Interviewer: Which surface does this minibinder cover on its target, the Bacteroidota lipoprotein carrier LolA?

Designer: Several strands and their adjoining loops, where aromatic and aliphatic side chains lie among charged ones. The structures and binding effects are all computed, not measured, and may be mistaken.

Interviewer: The target sequence is MLLIKKFGFFLSFILGLTTIAVSQHAGFSPLTDSVSFKNNLAKTAKETKTIQSDFVQEKNLNVLAEKIITKGTFMFKKDNMLRWQYTDPFQYLIIMNKNKVFIKDDSRENKYDMQSNKMFQEINNMIINSVQGNVLNSKDYHIKYYQNEKYYLVDLTPLNKNMKGFLKTISLYFDKKDFTVSKLTMTEPSGDYTNIAFINKKVNAEISDEKFHIK

The starting binder is MSTKEKIDKLQKNLAKFLKLASKEEGTDEDIEEVKEILEDVYDLGDLDGGESDGEKLKAIYEEYKENGKFSKLSIKAADMIIQFSILYIALEQ

A model of the two together, with the target as the first chain:
């Protein structure tokens, strides 16, 4: 796509994100057998019907001495239903259901039909695939694999020139016990970064479709 | 003003706000700049009316005018309000 829309802006904006300066993975070593890891992720992604968790978001901006910390709840339901609810400092609700987006704050509700928007489809698919761990065969990223005692770590470096301007890396941390995402980190070229930690995760608990309903 | 121009200006205003928020103490000139930034966010974000993000931005300005600095809550609030304003505009086609 030759249109200069800032893909990294959308990704950062949807998640309320900027990036970090991390060129090293202290305590991690390269993963020499990524085939077994990829197979386990694919199996887990296929078996995952719902994810429900709390999240803690930390933005580290070079200009600020202290991190910006926000919190909320997250829900995923197959196929392609996402619910992000920020609860600190304010209530902001984002629902993505297929090609529709609903956003609600204290005073406004907005609905968007994104069916013909290819850039939105790519962003939405990337978010879902990152949460499920389905990103591993993308031609849009250079992918490196690492591990430590607790995590598999997947570093995604964008190959798209437009994305490189806004996104240096995406780092996905998968729990070795269950192959679910525990944390993601988005890093901008500036060194600004955002961490999202998923806590109190429940996988495959029943979630009503009503949670994702866009009227 | 085009969607791209609105987003670019809101991104610039966020960067200016964060730079001012990084200072230990604001000057009278800084107070005027914050006022202009938050008025631009209010106008571009269509935050007119009621109990809204616009009222939160007004409270953040008054805090800064009184204290010469932003609280952590105000920095977090302004960042979130501006980011969501950009999202609203970006999703309009």
């Amino acid at each position: 796509m030759l249109l200069i829309k800032k893909f990294g802006f959308f990704l950062s904006f949807i998640l309320g994100l900027t990036t970090i300066a991390v060129s090293q993975h202290a305590g991690f070593s390269p993963l020499t057998d990524s085939v077994s890891f990829k197979n386990n992720l694919a199996k887990t992604a296929k078996e995952t019907k719902t994810i429900q968790s709390d999240f803690v978001q930390e933005k580290n901006l070079n200009v600020l001495a202290e991190k910006i910390i926000t919190k909320g709840t997250f829900m995923f339901k197959k196929d392609n239903m996402l619910r992000w609810q920020y609860t600190d400092p304010f209530q902001y609700l984002i629902i993505m259901n297929k090609n529709k987006v609903f956003i609600k704050d204290d005073s406004r509700e907005n609905k968007y039909d994104m069916q013909s928007n290819k850039m939105f489809q790519e962003i939405n698919n990337m978010i879902i695939n990152s949460v499920q761990g389905n990103v591993l065969n993308s031609k849009d990223y250079h992918i490196k694999y690492y591990q430590n005692e607790k995590y598999y770590l997947v570093d995604l470096t964008p190959l798209n020139k437009n994305m490189k301007g806004f996104l240096k890396t995406i780092s996905l941390y998968f729990d070795k016990k269950d192959f679910t995402v525990s944390k993601l980190t988005m890093t901008e070229p500036s060194g600004d970064y955002t961490n999202i930690a998923f806590i109190n995760k429940k996988v495959n608990a029943e979630i009503s479709d009503e949670k994702f309903h866009i009227k | 003003m085009s969607t791209k121009e609105k987003i670019d200006k809101l991104q610039k205003n966020l960067a200016k706000f964060l730079k001012l928020a990084s200072k230990e103490e604001g000057t009278d000139e800084d107070i005027e700049e914050v006022k202009e930034i938050l008025e631009d966010v209010y106008d571009l974000g269509d935050l007119d009316g009621g109990e809204s993000d616009g009222e939160k931005l007004k409270a953040i300005y008054e805090e800064y005018k009184e204290n010469g600095k932003f609280s952590k809550l105000s920095i977090k609030a302004a960042d979130m309000i501006i980011q969501f304003s950009i999202l609203y505009i970006a999703l309009e086609q």

The first trial swaps binder lysine 19 to glutamate, phenylalanine 84 to leucine, serine 85 to glutamate and leucine 91 to alanine. What do those residues touch?

Designer: In the binder's fourth helix, Phe84 rests on target Tyr86, Tyr92, Ile94 and Ile103, and Leu91 on Ile103, Tyr112 and Met114. Lys19 grazes Val63, and Ser85 has no steady partner. The variant scores far below the start. Leu84 keeps only Tyr92, and Ala91 loses Ile103 and Met114. Lost hydrophobic packing probably outweighs new contacts, including Glu85's salt bridge to target Arg108.

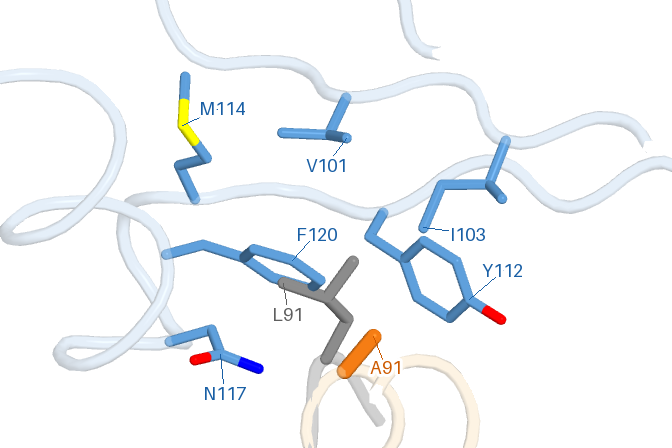
Leucine 91 to alanine near target Ile103, Tyr112 and Met114, with the old side chain gray, the new one orange and target residues blue. Each close-up shows one of several predicted models, with close polar atoms joined by dashes; only those that persist from model to model count as bonds in the text.

Interviewer: What about aspartate 8 to serine, glutamine 11 to glutamate, serine 22 to alanine and methionine 80 to tyrosine?

Designer: Asp8 is free, Gln11 brushes target Phe9, and Ser22 meets Val63. Met80 nestles among Thr70, Tyr86, Pro89, Phe90 and Tyr92. This also scores far below the start. Tyr80 hydrogen-bonds to target Gln57 and Thr70 but loses Pro89. A rigid ring may fit here less well than flexible methionine.

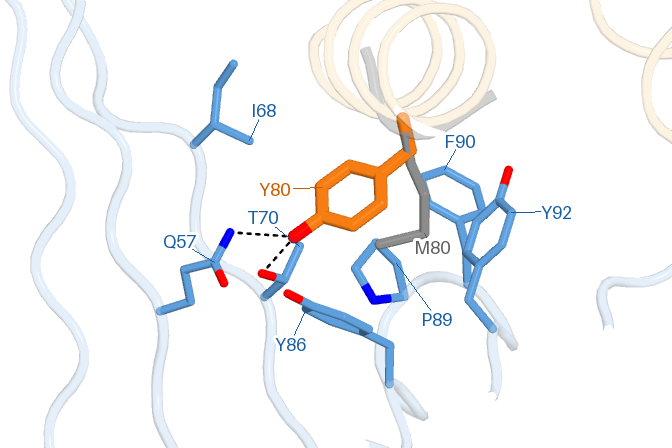
Methionine 80 to tyrosine among target Gln57, Thr70, Tyr86 and Phe90.

Interviewer: And alanine 77 to serine alone?

Designer: Ala77 lies against target Phe90. The swap scores level with the start and isn't kept. Serine preserves that contact, probably because it is nearly as small.

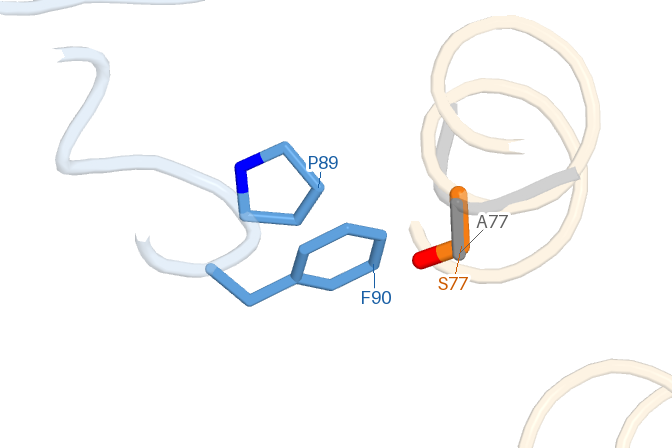
Alanine 77 to serine beside target Pro89 and Phe90.

Interviewer: Take aspartate 53 to tyrosine, lysine 56 to phenylalanine, phenylalanine 84 to lysine and tyrosine 88 to lysine.

Designer: Asp53 hydrogen-bonds to target Tyr92, Lys56 meets Phe90 and Asp106, and Phe84 covers the hydrophobic strands. Tyr88 lies on Ile103, Arg108 and Asn110 and hydrogen-bonds to Asp105. The result scores far below the start, and no reliable binding arrangement emerges. Placing charges against hydrophobic surface is a plausible cause.

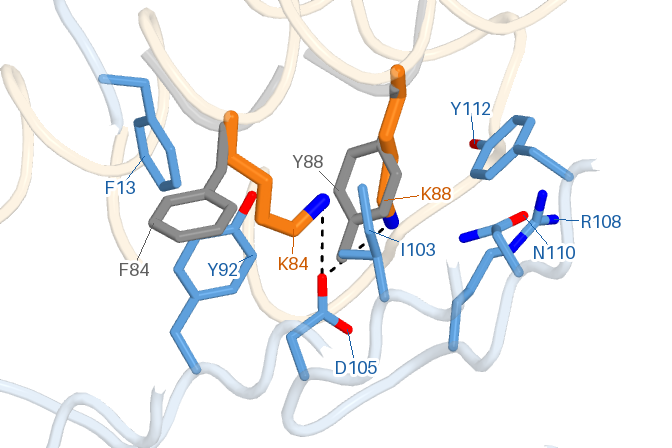
Tyrosine 88 and phenylalanine 84, each to lysine, with target Tyr92, Ile103 and Arg108.

Interviewer: How does leucine 14 to tyrosine fare?

Designer: Leu14, in the first helix, has no steady target contact. The variant scores above the start and becomes the running best. Tyr14 only skims target Lys59 and Leu61, but binder Leu18 now reaches Val63 and Leu64, so the ring may help seat this helix against the loop.

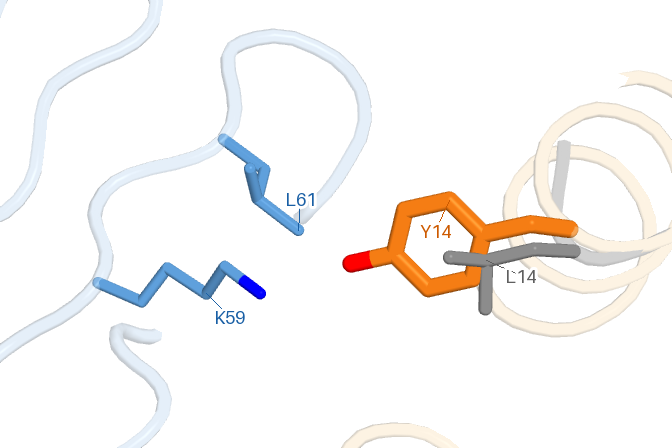
Leucine 14 to tyrosine near target Lys59 and Leu61.

Interviewer: On that background, consider glutamine 11 to glutamate, serine 22 to alanine, glycine 50 to serine and aspartate 53 to lysine.

Designer: Gln11 is now free, Ser22 touches target Val63, Gly50 grazes Ser107, and Asp53 sits near the like-charged Asp105. Together they score above the running best, and all four are carried forward. Lys53 forms salt bridges with target Asp105 and Asp106 while leaning on Phe90 and Tyr92. Binder Ser50 and Ser52 hydrogen-bond to Asp106. Turning repulsion into attraction is the likeliest explanation, though no swap is isolated.

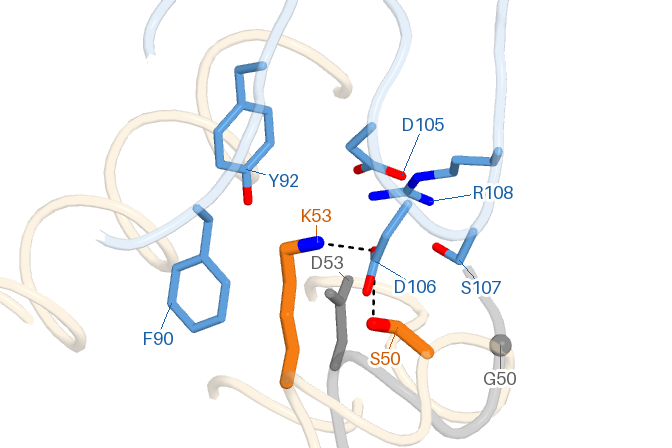
Aspartate 53 to lysine and glycine 50 to serine by target Tyr92, Asp105 and Asp106.

Interviewer: What happens with lysine 72 to isoleucine?

Designer: Lys72 lies against target Glu66 and forms a salt bridge with it. Isoleucine scores about even with the running best, which stands. It still touches Glu66, so the charge pairing seems dispensable.

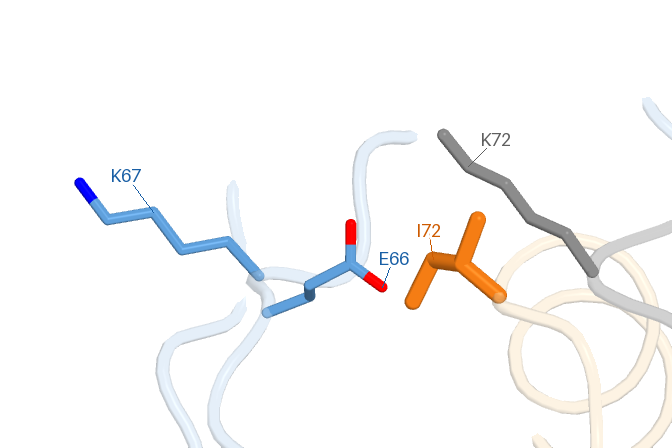
Lysine 72 to isoleucine near target Glu66 and Lys67.

Interviewer: Suppose we swap leucine 18 to isoleucine, alanine 21 to phenylalanine, glycine 45 to methionine and alanine 77 to tyrosine.

Designer: Leu18 covers target Leu61, Val63 and Leu64, and Gly45's backbone bonds to Arg108. Ala21 just reaches Leu64, and Ala77 now only skims Pro89 and Phe90. That combination scores far below the running best. Phe21 and Tyr77 make fuller contact, but Ile18 loses Val63, and binder Ser50 and Lys53 release Asp106. Added bulk may displace the binder.

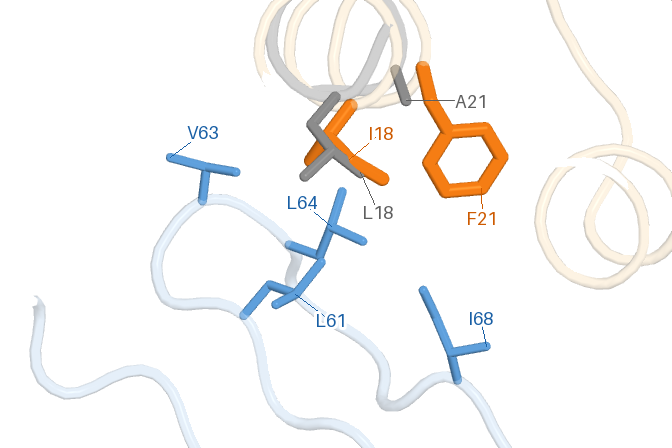
Leucine 18 to isoleucine and alanine 21 to phenylalanine against target Leu61, Val63 and Leu64.

Interviewer: And alanine 77 to valine by itself?

Designer: Again, the alanine lightly touches target Pro89 and Phe90. Valine scores below the running best. It presses on both, while binder Lys53 loses Phe90 and Ser50 loses Asp106. Since serine is tolerated, this spot probably has little spare room.

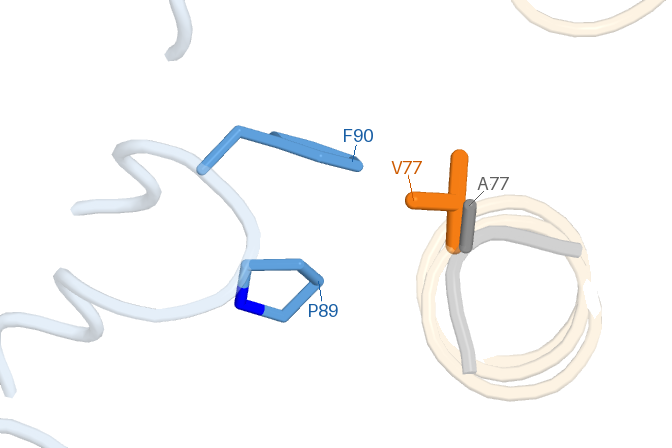
Alanine 77 to valine beside target Pro89 and Phe90.

Interviewer: How about lysine 19 to tryptophan, serine 52 to histidine, methionine 80 to histidine and tyrosine 88 to arginine?

Designer: Lys19 grazes target Val63, Ser52 bonds to Asp106, Met80 fills the hollow by Tyr86, and Tyr88 spans Ile103 to Asn110. The set scores below the running best. Trp19 settles on Val63, but His52 loses the hydrogen bond, His80 loses Thr70, Tyr86 and Asp88, and Arg88 faces the like-charged Arg108. Any of those could contribute.

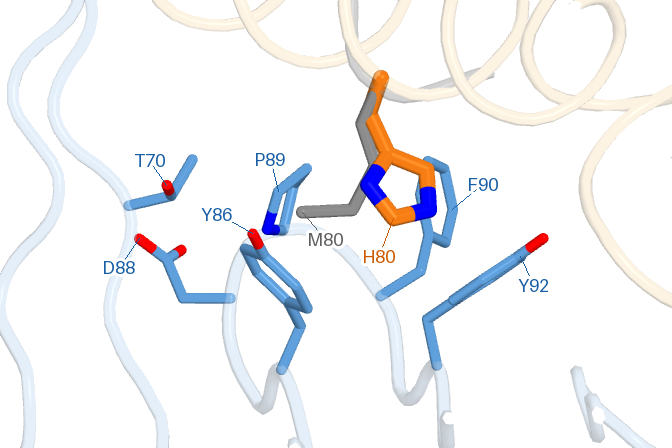
Methionine 80 to histidine near target Tyr86, Pro89, Phe90 and Tyr92.

Interviewer: Now leucine 18 to tryptophan, alanine 22 to isoleucine, glycine 49 to leucine and lysine 53 to phenylalanine?

Designer: Leu18 and Ala22 meet the loop around target Val63, Gly49 brushes Ser107, and Lys53 pairs with Asp105 and Asp106. This design scores far below the running best. The binder docks differently, with Phe53 over at target Tyr112 and Phe120. Losing the salt bridges while enlarging the loop contacts may unseat it.

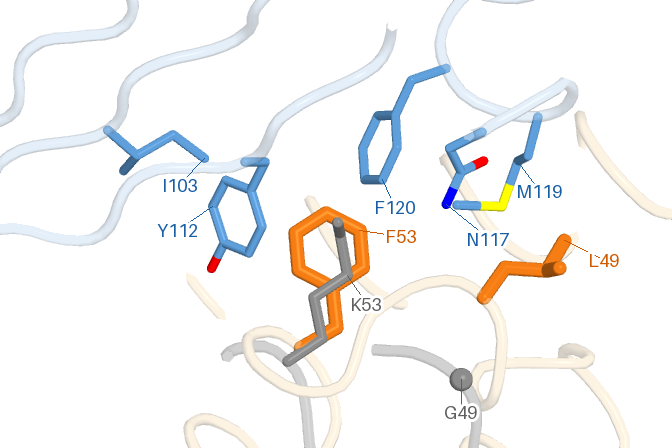
Lysine 53 to phenylalanine and glycine 49 to leucine near target Tyr112, Met119 and Phe120, with the old binder overlaid on the new pose.

Interviewer: What does lysine 72 to proline do?

Designer: It removes the lysine paired with target Glu66. The design scores much the same as the running best and isn't adopted. Pro72 hardly reaches Glu66, again suggesting that contact matters little.

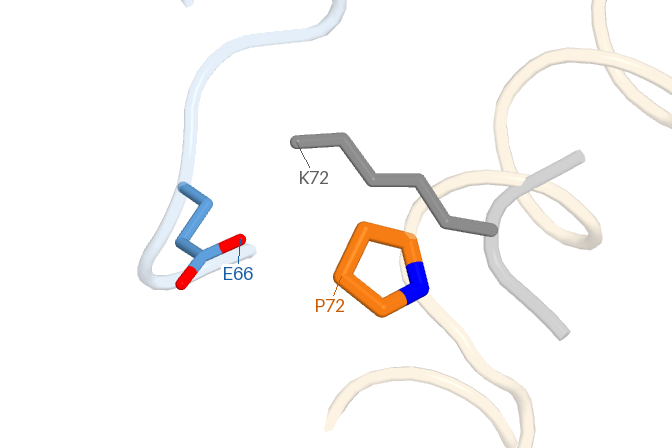
Lysine 72 to proline beside target Glu66.

Interviewer: Consider alanine 22 to methionine, lysine 53 to phenylalanine, lysine 76 to serine and isoleucine 81 to leucine.

Designer: Ala22 touches target Val63, Lys53 the aspartate pair, and Ile81 Phe90. Lys76 lies along Ile68, Thr70 and Pro89, bonds to Ile69's backbone and pairs with Asp88. These swaps score far below the running best. Met22 and Leu81 keep their partners, but Phe53 has no steady one and Ser76 retains only Pro89. The missing lysines are the likely cause.

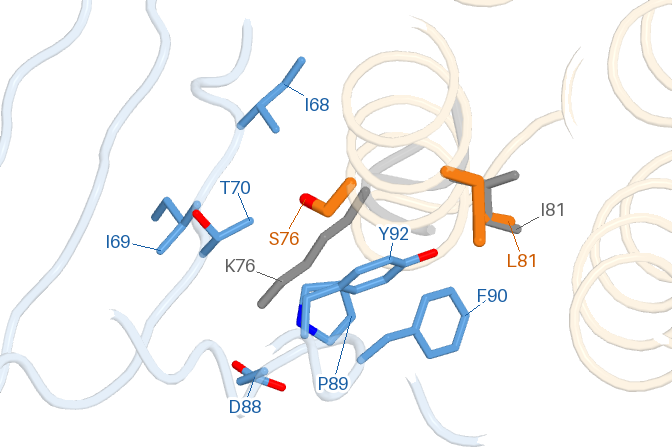
Lysine 76 to serine and isoleucine 81 to leucine near target Ile68, Asp88 and Phe90.

Interviewer: And serine 50 to asparagine?

Designer: Ser50, in a binder loop, hydrogen-bonds to target Asp106. Asparagine scores on a par with the running best, so serine stays. Asn50 bonds to Ser107 instead, apparently an even trade.

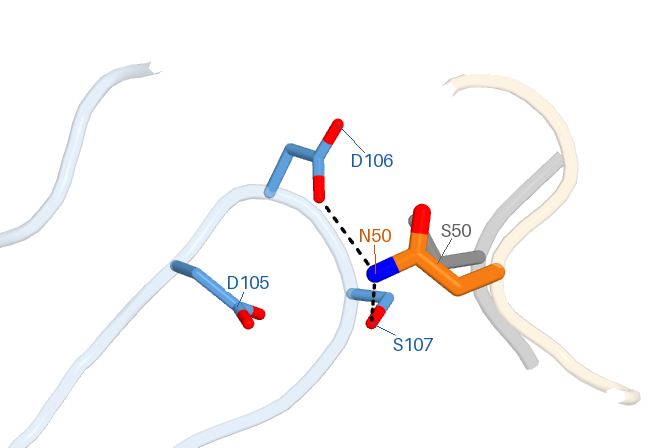
Serine 50 to asparagine by target Asp106 and Ser107.

Interviewer: What of methionine 80 to valine, leucine 87 to isoleucine, tyrosine 88 to tryptophan and glutamate 92 to tryptophan?

Designer: Met80 occupies its hollow, Leu87 and Tyr88 share target Ile103, Tyr88 bonds to Asp105, and Glu92 skims Tyr112. The variant scores far below the running best. Val80 keeps only Pro89 and Tyr92, Ile87 nearly loses Ile103, and Trp88 lacks the Asp105 bond. Trp92's packing on Asn110 and Tyr112 seemingly cannot compensate.

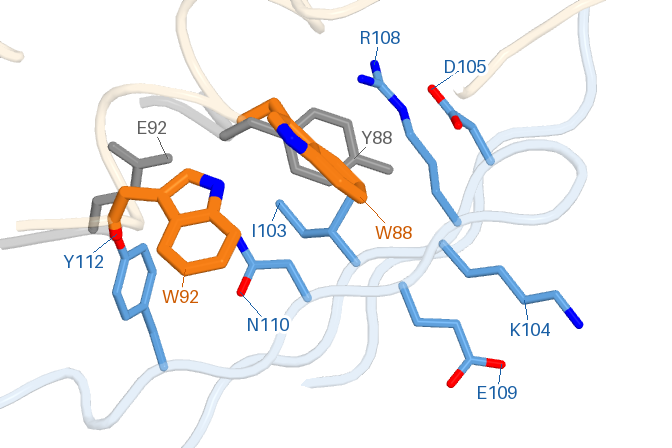
Tyrosine 88 and glutamate 92, each to tryptophan, near target Ile103, Asn110 and Tyr112.

Interviewer: Take aspartate 48 to lysine, phenylalanine 70 to leucine, alanine 77 to isoleucine and aspartate 79 to tyrosine.

Designer: Asp48 and Phe70 have no steady partners. Ala77 skims target Pro89 and Phe90, while Asp79 touches Ile68 and pairs with Lys59. Together the swaps score far below the running best. Tyr79 keeps both neighbours but forfeits the salt bridge. Ile77 presses on Pro89 and Phe90, and binder Lys53 loses Phe90, as with valine, so crowding may contribute.

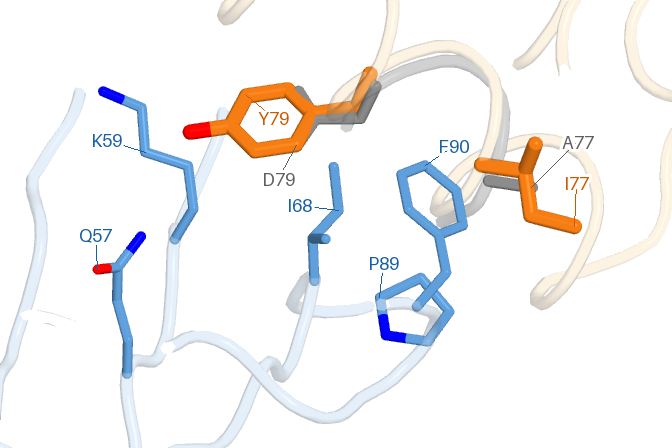
Aspartate 79 to tyrosine and alanine 77 to isoleucine near target Lys59, Ile68 and Phe90.

Interviewer: And tyrosine 14 to tryptophan, glycine 49 to asparagine, serine 52 to asparagine and lysine 56 to leucine?

Designer: Tyr14 grazes target Lys59 and Leu61, Gly49 brushes Ser107, Ser52 bonds to Asp106, and Lys56 rests on Phe90. The outcome scores far below the running best. Trp14 moves to Ile68 and Leu56 keeps Phe90, but binder Ser50, Asn52 and Lys53 all lose their bonds to Asp106, which may explain the drop.

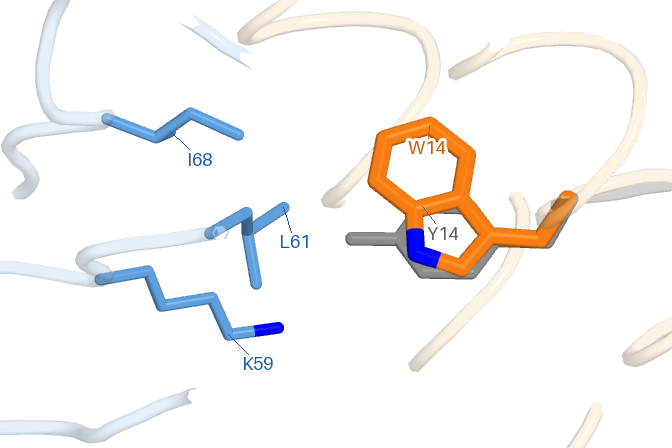
Tyrosine 14 to tryptophan near target Lys59, Leu61 and Ile68.

Interviewer: Which design is best overall?

Designer: The one carrying Glu11, Tyr14, Ala22, Ser50 and Lys53. It scores far above the start, with a confidently predicted interface.

Its sequence is MSTKEKIDKLEKNYAKFLKLAAKEEGTDEDIEEVKEILEDVYDLGDLDGSESKGEKLKAIYEEYKENGKFSKLSIKAADMIIQFSILYIALEQ

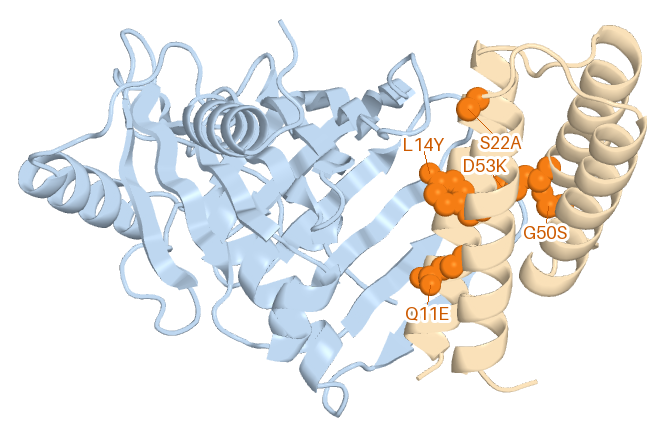
The final complex, with the target pale blue, the binder pale orange and side chains that differ from the start as orange spheres.

Interviewer: So what does this target want from a binder?

Designer: The predictions favor a fourth helix that lays Met80, Phe84, Leu87, Tyr88 and Leu91 across the target's hydrophobic strands, with a small residue at 77. They favor binder Lys53, Ser50 and Ser52 facing target Asp105 and Asp106, Lys76 paired with target Asp88, and Asp79 with target Lys59. Binder Tyr14 and Leu18 suit the Leu61 loop, while binder position 72 is forgiving.

They argue against enlarging position 77, shrinking or charging the hydrophobic residues, and placing an acid or phenylalanine at 53. Most of these lessons come from grouped swaps, so the evidence on individual positions is clearest at 14, 50, 72 and 77.